Designing a minibinder for a Vibrio LysR family transcriptional regulator

Target sequence: MRVGIDPLVFNQQVKQSLFDFSERFPETELTILTKPSHILGQYLHHHKVDIAIGNPYHKTDYAFNVDELFLVNCLWVAHQDMLQSPLSSSTRILLLDGCEDTVDLSNIAQHNIWILDDSRTILDMCIAQKGIAFLPQHLLDNQTTATKLAPILGETFLFGKQIYASLMWPQHADFSHQHQWIHDKLRKR

Starting binder sequence: PGKYLSAGGGESIEEQERRAHRLLQRAWNRARTPAELNEVQQLYIEIWNESGGRFVPPPLPKPQ

Structure prediction before any mutation:
């Protein structure tokens, strides 16, 4: 079974659902692909994945079924030492690929903007004080001592934004027992 | 023990966070100068660290 997951929504609840699936269906091989939500829409349409978890609210020519699951808090963050004084307009901004449709680019147009497809690299650069980033809260949860990252206060960088995490699948998909089980599991609280 | 979020206190986590949010909101509303805004940023960092990264307050609109 092939599952596509947007890194912005790949939290512990989703991981736990996959762990539970592997215990229930130990003979079923999982392929888990991490891609931005706009790519996941293409993957559903071209049958590269059977099911996806991501933000369905983006411009696309593809139609698929959507079931809303939960909200994800995304925050503008920096290393705490960078927040001892005001951030300059020369500060590097690090965006995960696909987030440029979520953030208000007019507020950051004067900054040096890097777009990366790897959230770990963004996190490492923030820890090294090489820029600020827009990241989901779950990458920071229980890691404040290790990373020393914190949200930025200020009107230029709003507290953050909530995005939907939704289950997505092809419009006319026939589900195996395993597909139905993971679908039902993810719809639960 | 935490200064803003009590460890082992009788309050629920939600009550502690609502109290911390009110404290942060009052500080945010009073701040006018860059130095005062920086103090509010440091206050939030302290609360954020005590929560282990779980404290995300509602938006704090600046007064007109």
């Amino acid at each position: 079974m092939r599952v596509g997951i947007d890194p912005l929504v790949f939290n512990q609840q989703v991981k736990q659902s996959l762990f539970d699936f592997s215990e229930r269906f130990p003979e079923t091989e999982l392929t888990i692909l991490t891609k931005p939500s706009h790519i996941l829409g293409q993957y559903l349409h071209h049958h590269k994945v059977d099911i996806a978890i991501g933000n369905p609210y983006h411009k696309t020519d593809y139609a698929f079924n959507v079931d809303e699951l939960f909200l994800v808090n995304c925050l503008w963050v920096a290393h705490q030492d960078m927040l001892q004084s005001p951030l300059s307009s020369s500060t590097r901004i690090l965006l995960l690929d696909g987030c440029e449709d979520t953030v208000d680019l007019s507020n950051i147009a004067q900054h040096n903007i890097w777009i990366l497809d790897d959230s770990r690299t963004i996190l490492d650069m923030c820890i090294a004080q090489k820029g600020i980033a827009f990241l989901p809260q779950h990458l920071l949860d229980n890691q404040t001592t290790a990373t020393k990252l914190a949200p930025i206060l200020g009107e230029t960088f709003l507290f953050g934004k909530q995005i939907y995490a939704s289950l997505m699948w092809p419009q006319h998909a026939d589900f195996s027992h395993q597909h139905q089980w993971i679908h039902d599991k993810l719809r639960k609280r | 023990p935490g200064k803003y979020l009590s460890a082992g206190g009788g309050e629920s986590i939600e009550e502690q966070e609502r109290r911390a949010h009110r404290l942060l909101q009052r500080a945010w509303n009073r701040a006018r100068t860059p130095a005062e805004l920086n103090e509010v940023q440091q206050l939030y960092i302290e609360i954020w660290n005590e929560s282990g990264g779980r404290f995300v307050p509602p938006p704090l609109p600046k007064p007109q």

All structures and binding effects here are computational predictions, and none comes from an experimental measurement.

1. Problem: In the binder's second helix, Asn38 only grazes target Leu83, Gln84 and Ser85. In its C-terminal loop, Arg54 lies against target Asp141 and makes a backbone hydrogen bond with Gln137. How does Asn38→Gln/Arg54→Lys compare with the start? Solution: Predicted binding is stronger, and this candidate becomes the working design. Gln38 hydrogen-bonds to the target's Leu83 backbone and rests on Ser85, plausibly through its longer reach. Lys54 keeps the Gln137 bond and adds a salt bridge and hydrogen bond to Asp141. Either edit could be responsible.

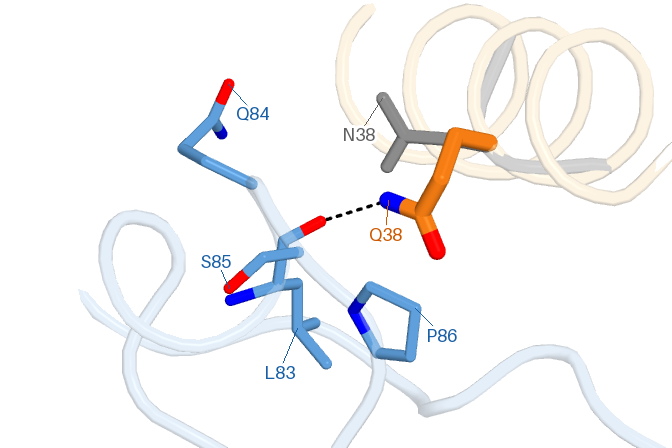
Asn38→Gln beside target Leu83, Gln84, Ser85 and Pro86, with the old side chain gray, the new one orange and target residues blue. Throughout, dashed lines are the polar contacts of just the one model drawn; the description keeps to bonds found in a majority of the models.

2. Problem: On the second helix, binder Gln41 contacts target Leu83, Ile152 and Leu153 and hydrogen-bonds to the backbone of Pro151 and Leu153. Binder Ile45 sits against target Gln80 and Leu83. What follows from Gln41→Asn/Ile45→Arg? Solution: The candidate underperforms badly in silico and is dropped. No reliable binding arrangement emerges. The shorter asparagine may fall short of the backbone, or arginine may crowd a largely nonpolar contact with bulk and charge.

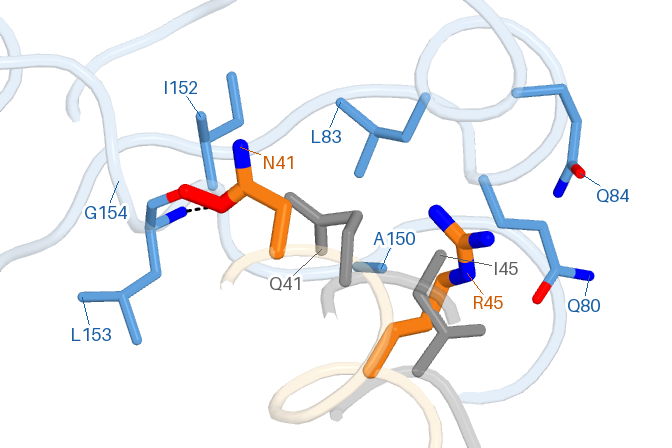
Gln41→Asn/Ile45→Arg near target Gln80, Leu83, Ile152 and Leu153.

3. Problem: Neither Gly10, near the binder's N terminus, nor Pro58, in its C-terminal loop, touches the target consistently. Does Gly10→Asp/Pro58→Tyr matter? Solution: Predicted affinity is higher, so both edits enter the working design. Tyr58 lies against target Leu153 and Phe159 and hydrogen-bonds to the Gly160 backbone, while binder Leu60 gains contact with target Asn73 and Leu75. Asp10 stays clear of the interface, making the aromatic ring on a hydrophobic patch the likelier cause.

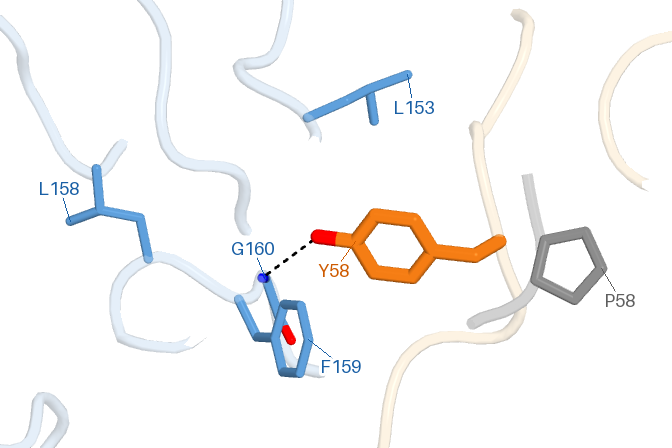
Pro58→Tyr with target Leu153, Leu158, Phe159 and Gly160.

4. Problem: In the binder loop, Gly53 hydrogen-bonds through its backbone to target Gln137, and Leu60 covers target Asn73, Leu75 and Gly160 through Gln162. How does Gly53→Tyr/Leu60→Gln fare? Solution: It is far inferior by the score and is set aside. Tyr53 touches target Thr145 but loses the Gln137 bond, and Gln60 has no lasting contact. The loop may need glycine's flexibility, leucine's nonpolar surface, or both.

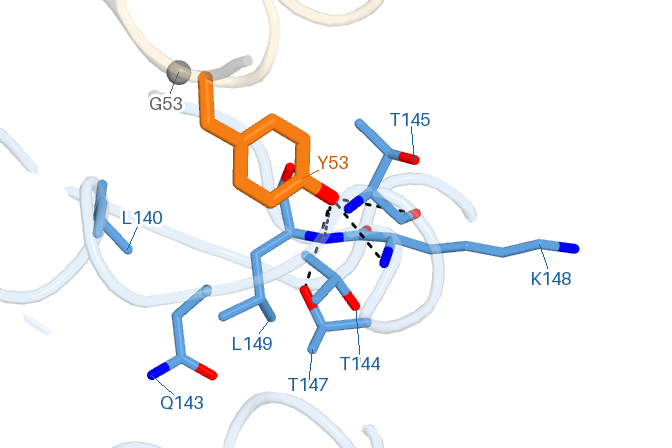
Gly53→Tyr near target Leu140, Gln143, Thr145 and Leu149.

5. Problem: Binder Gly9 has no stable target contact, and Gln38 bonds to the target's Leu83 backbone. Binder Ile45 meets target Gln80 and Leu83, while Leu60 covers the patch around target Leu75. What does Gly9→Ser/Gln38→Asn/Ile45→Thr/Leu60→Pro do? Solution: Predicted binding weakens, and the working design stands. Ser9 remains off the interface, and Asn38 bonds to the backbone of target Leu83 and Gln84. Thr45 trades Leu83 for Ala150, Pro60 touches only Phe159, and binder Tyr58 loses its hold on Leu153 and Gly160. Reduced hydrophobic packing is a plausible cause, though no edit is isolated.

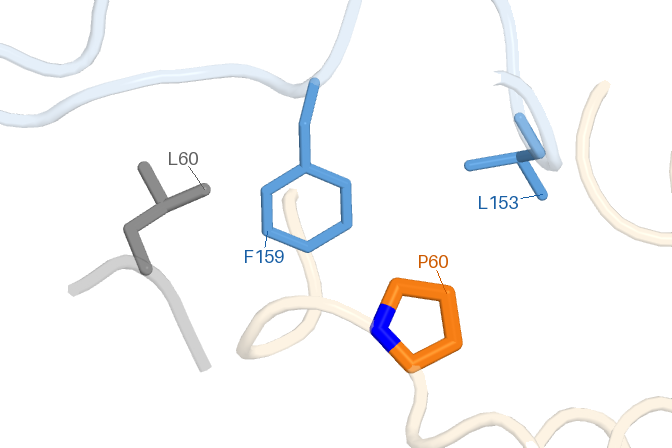
Leu60→Pro near target Leu153 and Phe159, with the old binder superimposed on the new pose.

6. Problem: Binder Gln38 engages target Leu83 and Ser85, and loop residue Lys54 bonds to target Gln137 and Asp141. What is the effect of Gln38→Gly/Lys54→Arg? Solution: Predicted affinity falls, and neither edit is kept. Gly38 makes no consistent contact, while Arg54 retains the Gln137 backbone bond but loses Asp141. Glycine also tends to destabilize helices, which could add to the cost.

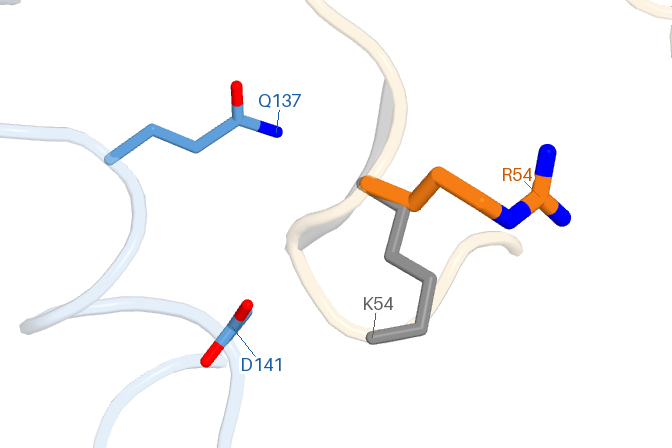
Lys54→Arg with target Gln137 and Asp141.

7. Problem: Just past the second helix, binder Gly52 brushes target Leu140, Asp141, Asn142 and Ala146. Nearby, Lys54 forms its salt bridge with target Asp141. How does Gly52→Tyr/Lys54→Tyr compare? Solution: This candidate underperforms in silico and is discarded. Tyr52 reaches target Gln143 and Thr147, but uncharged Tyr54 keeps only the Gln137 backbone bond. Binder Pro57 and Tyr58 also leave target Leu153, suggesting that the rings disturb the path of the loop.

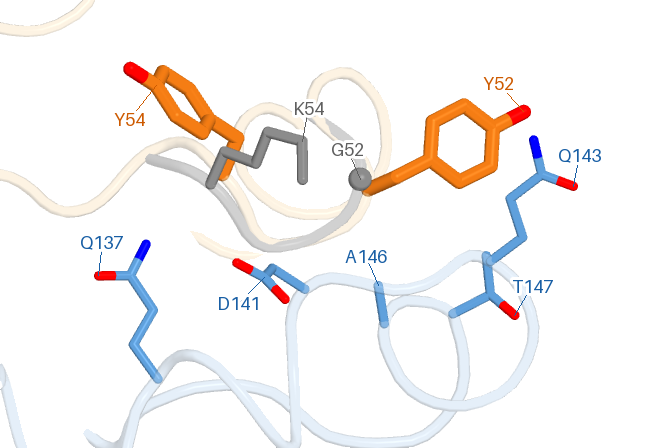
Gly52→Tyr/Lys54→Tyr with target Gln137, Asp141, Gln143, Ala146 and Thr147.

8. Problem: Binder Gln41 hydrogen-bonds to the backbone of target Pro151 and Leu153, whereas loop residue Phe55 scarcely meets target Gln137. What happens with Gln41→Asp/Phe55→Met? Solution: Predicted binding is much weaker, so the working design is unchanged. The binder cannot be placed with confidence. Aspartate is the likelier cause, since it is shorter, lacks glutamine's hydrogen-bond donor and would put a charge among leucines. A structural role for Phe55 remains possible.

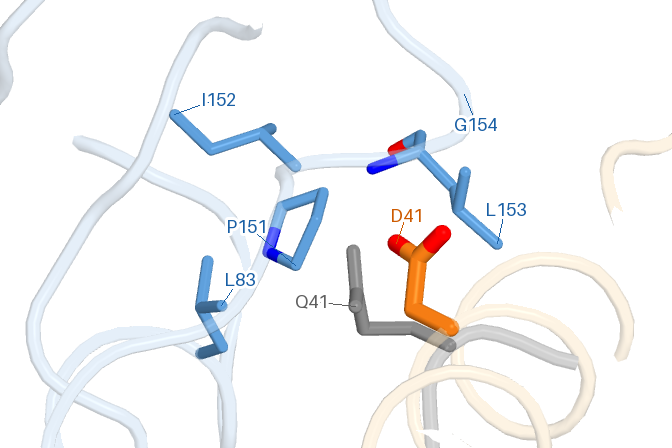
Gln41→Asp near target Leu83, Pro151, Ile152 and Leu153, with the variant superimposed on the earlier design's pose.

9. Problem: On the second helix, binder Gln42 hydrogen-bonds to target Gln84 and the Leu83 backbone. Binder Lys54 pairs with target Asp141. Where does Gln42→Leu/Lys54→His rank? Solution: It is inferior by the score and is not retained. Leu42 leans on Gln84, but its side chain cannot hydrogen-bond. His54 bonds to Asp141 without a salt bridge, and both it and binder Gly53 lose their Gln137 bonds. These polar losses probably outweigh the added packing.

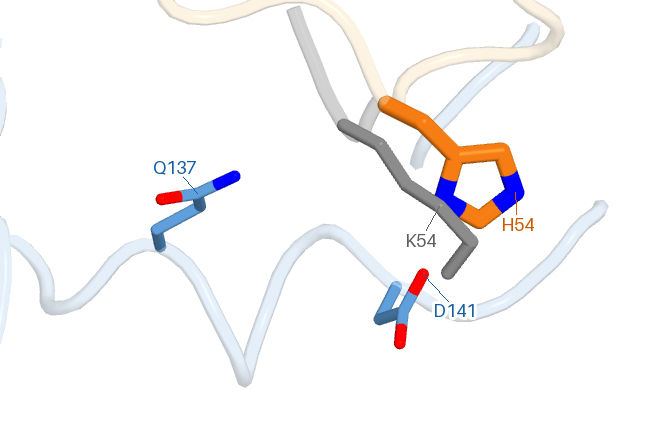
Lys54→His with target Gln137 and Asp141.

10. Problem: Binder Gly53 makes a backbone bond to target Gln137, and Leu60 spans the target strands around Leu75 and Lys161. What comes of Gly53→Met/Leu60→Val? Solution: Predicted affinity drops sharply, and the edits are dropped. Met53 only skims the target, Val60 loses steady contact, and neither position 53 nor 54 bonds to Gln137. As in candidate 4, both positions change together, so their effects cannot be separated. Simply staying hydrophobic at 60 does not preserve its contacts here.

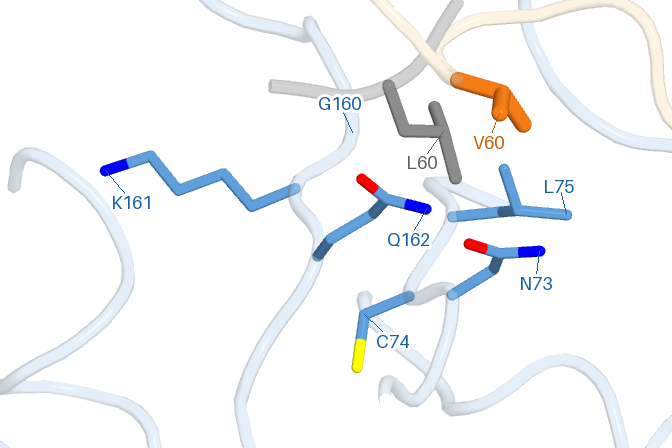
Leu60→Val near target Asn73, Leu75, Gly160, Lys161 and Gln162.

11. Problem: Binder Ile45, on the second helix, contacts target Gln80 and Leu83, and loop residue Pro57 rests on target Leu153. How does Ile45→Leu/Pro57→Leu perform? Solution: It underperforms by a wide margin in silico, leaving the working design in place. Leu45 keeps the same partners, but Leu57 loses contact and the binder shifts. Binder Trp48 leaves target Leu75, and Gly53 and Lys54 release Gln137. Altered branching at 45 or a looser loop at 57 could explain the movement.

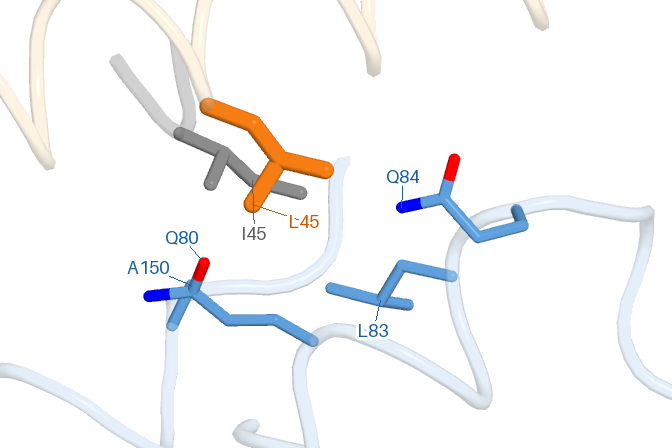
Ile45→Leu with target Gln80, Leu83, Gln84 and Ala150.

12. Problem: His21, in the binder's first helix, has no regular target contact, while Lys54 bonds to target Gln137 and Asp141. What does His21→Tyr/Lys54→Arg change? Solution: Predicted binding is about the same, and the working design stays. Tyr21 makes no steady contact, and Arg54 again keeps Gln137 while losing Asp141. Unless Tyr21 compensates indirectly, the salt bridge adds little. That points to position 38 as the larger influence in candidates 1 and 6.

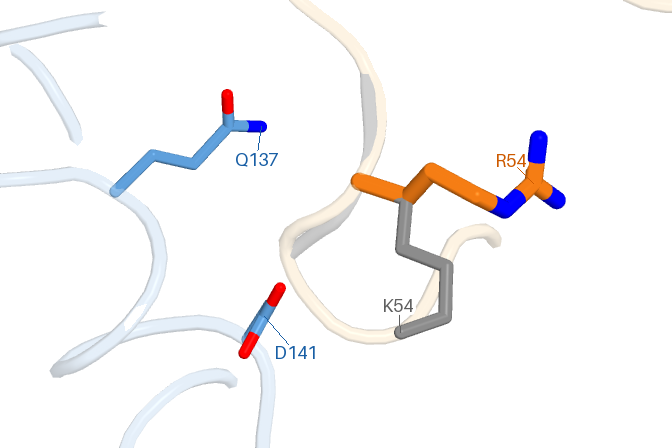
Lys54→Arg beside target Gln137 and Asp141.

13. Problem: Binder Gln38 meets target Leu83 and Ser85, and loop residue Gly52 lightly touches the target around Asp141. What results from Gln38→Leu/Gly52→Ala? Solution: The candidate is markedly inferior by the score and is not adopted. It has no dependable bound structure, so contacts cannot explain the result. Leucine forfeits a side-chain hydrogen bond, and alanine may restrict the turn out of the helix, although tyrosine at 52 still allowed a bound arrangement.

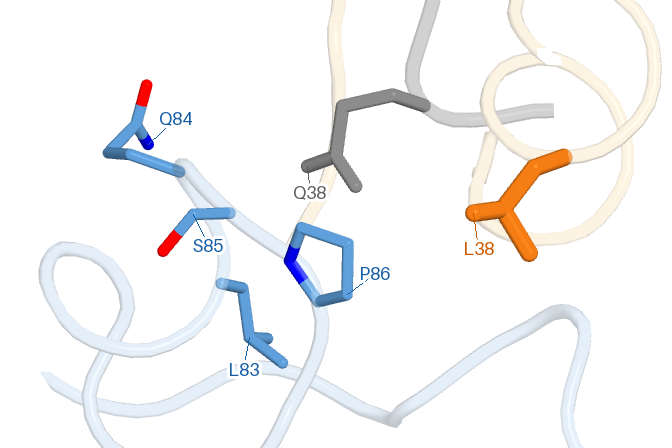
Gln38→Leu near target Leu83 through Pro86, with the variant superimposed on the earlier design's pose.

14. Problem: On the second helix, binder Gln38 bonds to the backbone of target Leu83, and Gln41 to that of Pro151 and Leu153. How does Gln38→Asp/Gln41→Met fare? Solution: Predicted affinity is far lower, and neither edit carries forward. No convincing complex is obtained. Methionine has roughly glutamine's length but no amide, suggesting that size alone is insufficient at 41. Aspartate facing backbone carbonyls at 38 could also contribute.

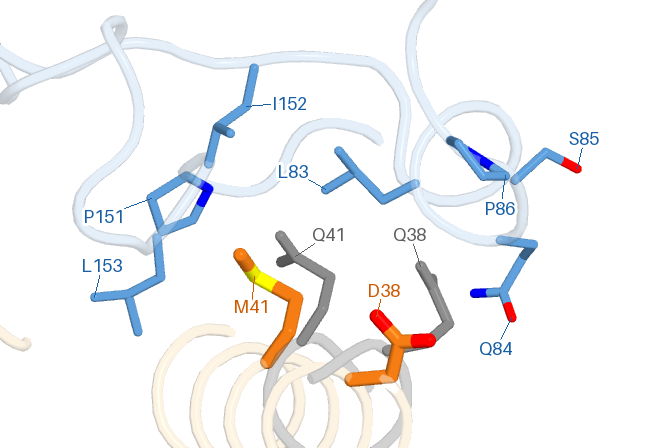
Gln38→Asp/Gln41→Met near target Leu83 through Pro86 and Pro151 through Leu153.

15. Problem: Binder Ala20 and Glu46, in the first and second helices, lack steady target contacts. Gln38 engages target Leu83 and Ser85, and Pro57 touches target Leu153. What does Ala20→Leu/Gln38→Ile/Glu46→Arg/Pro57→Phe do? Solution: It outperforms the working design in silico and replaces it. Ile38 fits against target Gln84, Ser85 and Pro86, Phe57 stays on Leu153, and Leu20 and Arg46 remain off the interface. Binder Trp28 gains target Phe159, and Val40 gains Leu153. Binder Tyr58 moves onto the patch Leu60 formerly covered, bonding to the backbone of target Cys74 and Lys161. Broader packing probably offsets the hydrogen bonds lost, including that from binder Gln42 to target Gln84, but no single edit can be credited.

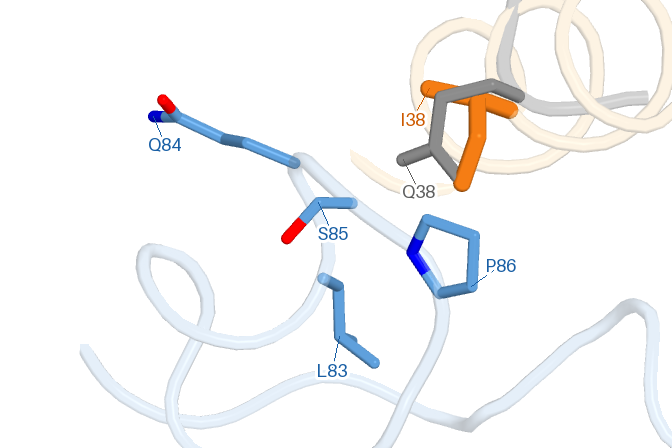
Gln38→Ile with target Leu83, Gln84, Ser85 and Pro86.

Candidate 15 is the best design overall, with predicted binding far stronger than the start and a confidently modelled interface. It carries Gly10→Asp/Ala20→Leu/Asn38→Ile/Glu46→Arg/Arg54→Lys/Pro57→Phe/Pro58→Tyr.

Final binder sequence: PGKYLSAGGDESIEEQERRLHRLLQRAWNRARTPAELIEVQQLYIRIWNESGGKFVFYPLPKPQ

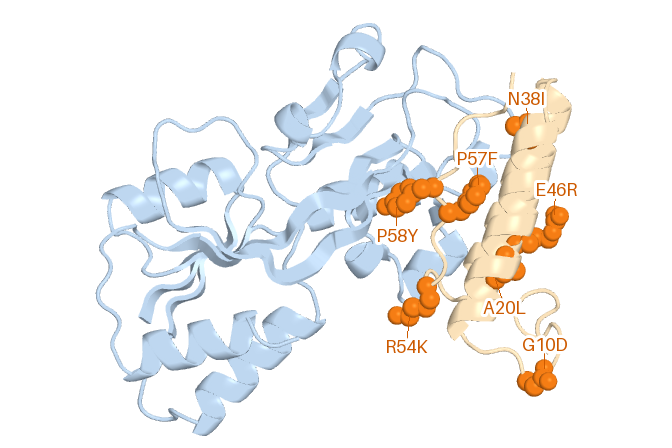
The final complex, with the target pale blue, the binder pale orange and side chains that differ from the start as orange spheres.

The predictions favor a binder whose second helix combines hydrophobic packing with hydrogen bonds to exposed target backbone. Binder Gln41 supplies an amide to target Pro151 and Leu153, and Ile45 fits against Gln80 and Leu83. Gln or Ile suits position 38, while Gln42 and Asn49 provide polar contacts. The binder's Trp28, Tyr44 and Trp48, never edited, cover nonpolar target surface, with Trp48 meeting Leu75, Leu140, Ala150 and Pro151.

In the binder loop, the predictions favor glycines at 52 and 53, Lys or Arg at 54 near target Gln137 and Asp141, Pro or Phe at 57 on target Leu153, and Tyr at 58. They disfavor candidates that replace Gln41, Ile45, Leu60 or either glycine, and those with Gly or Asp at 38. Since every candidate combines edits, these warnings are firmer for the combinations than for any one position.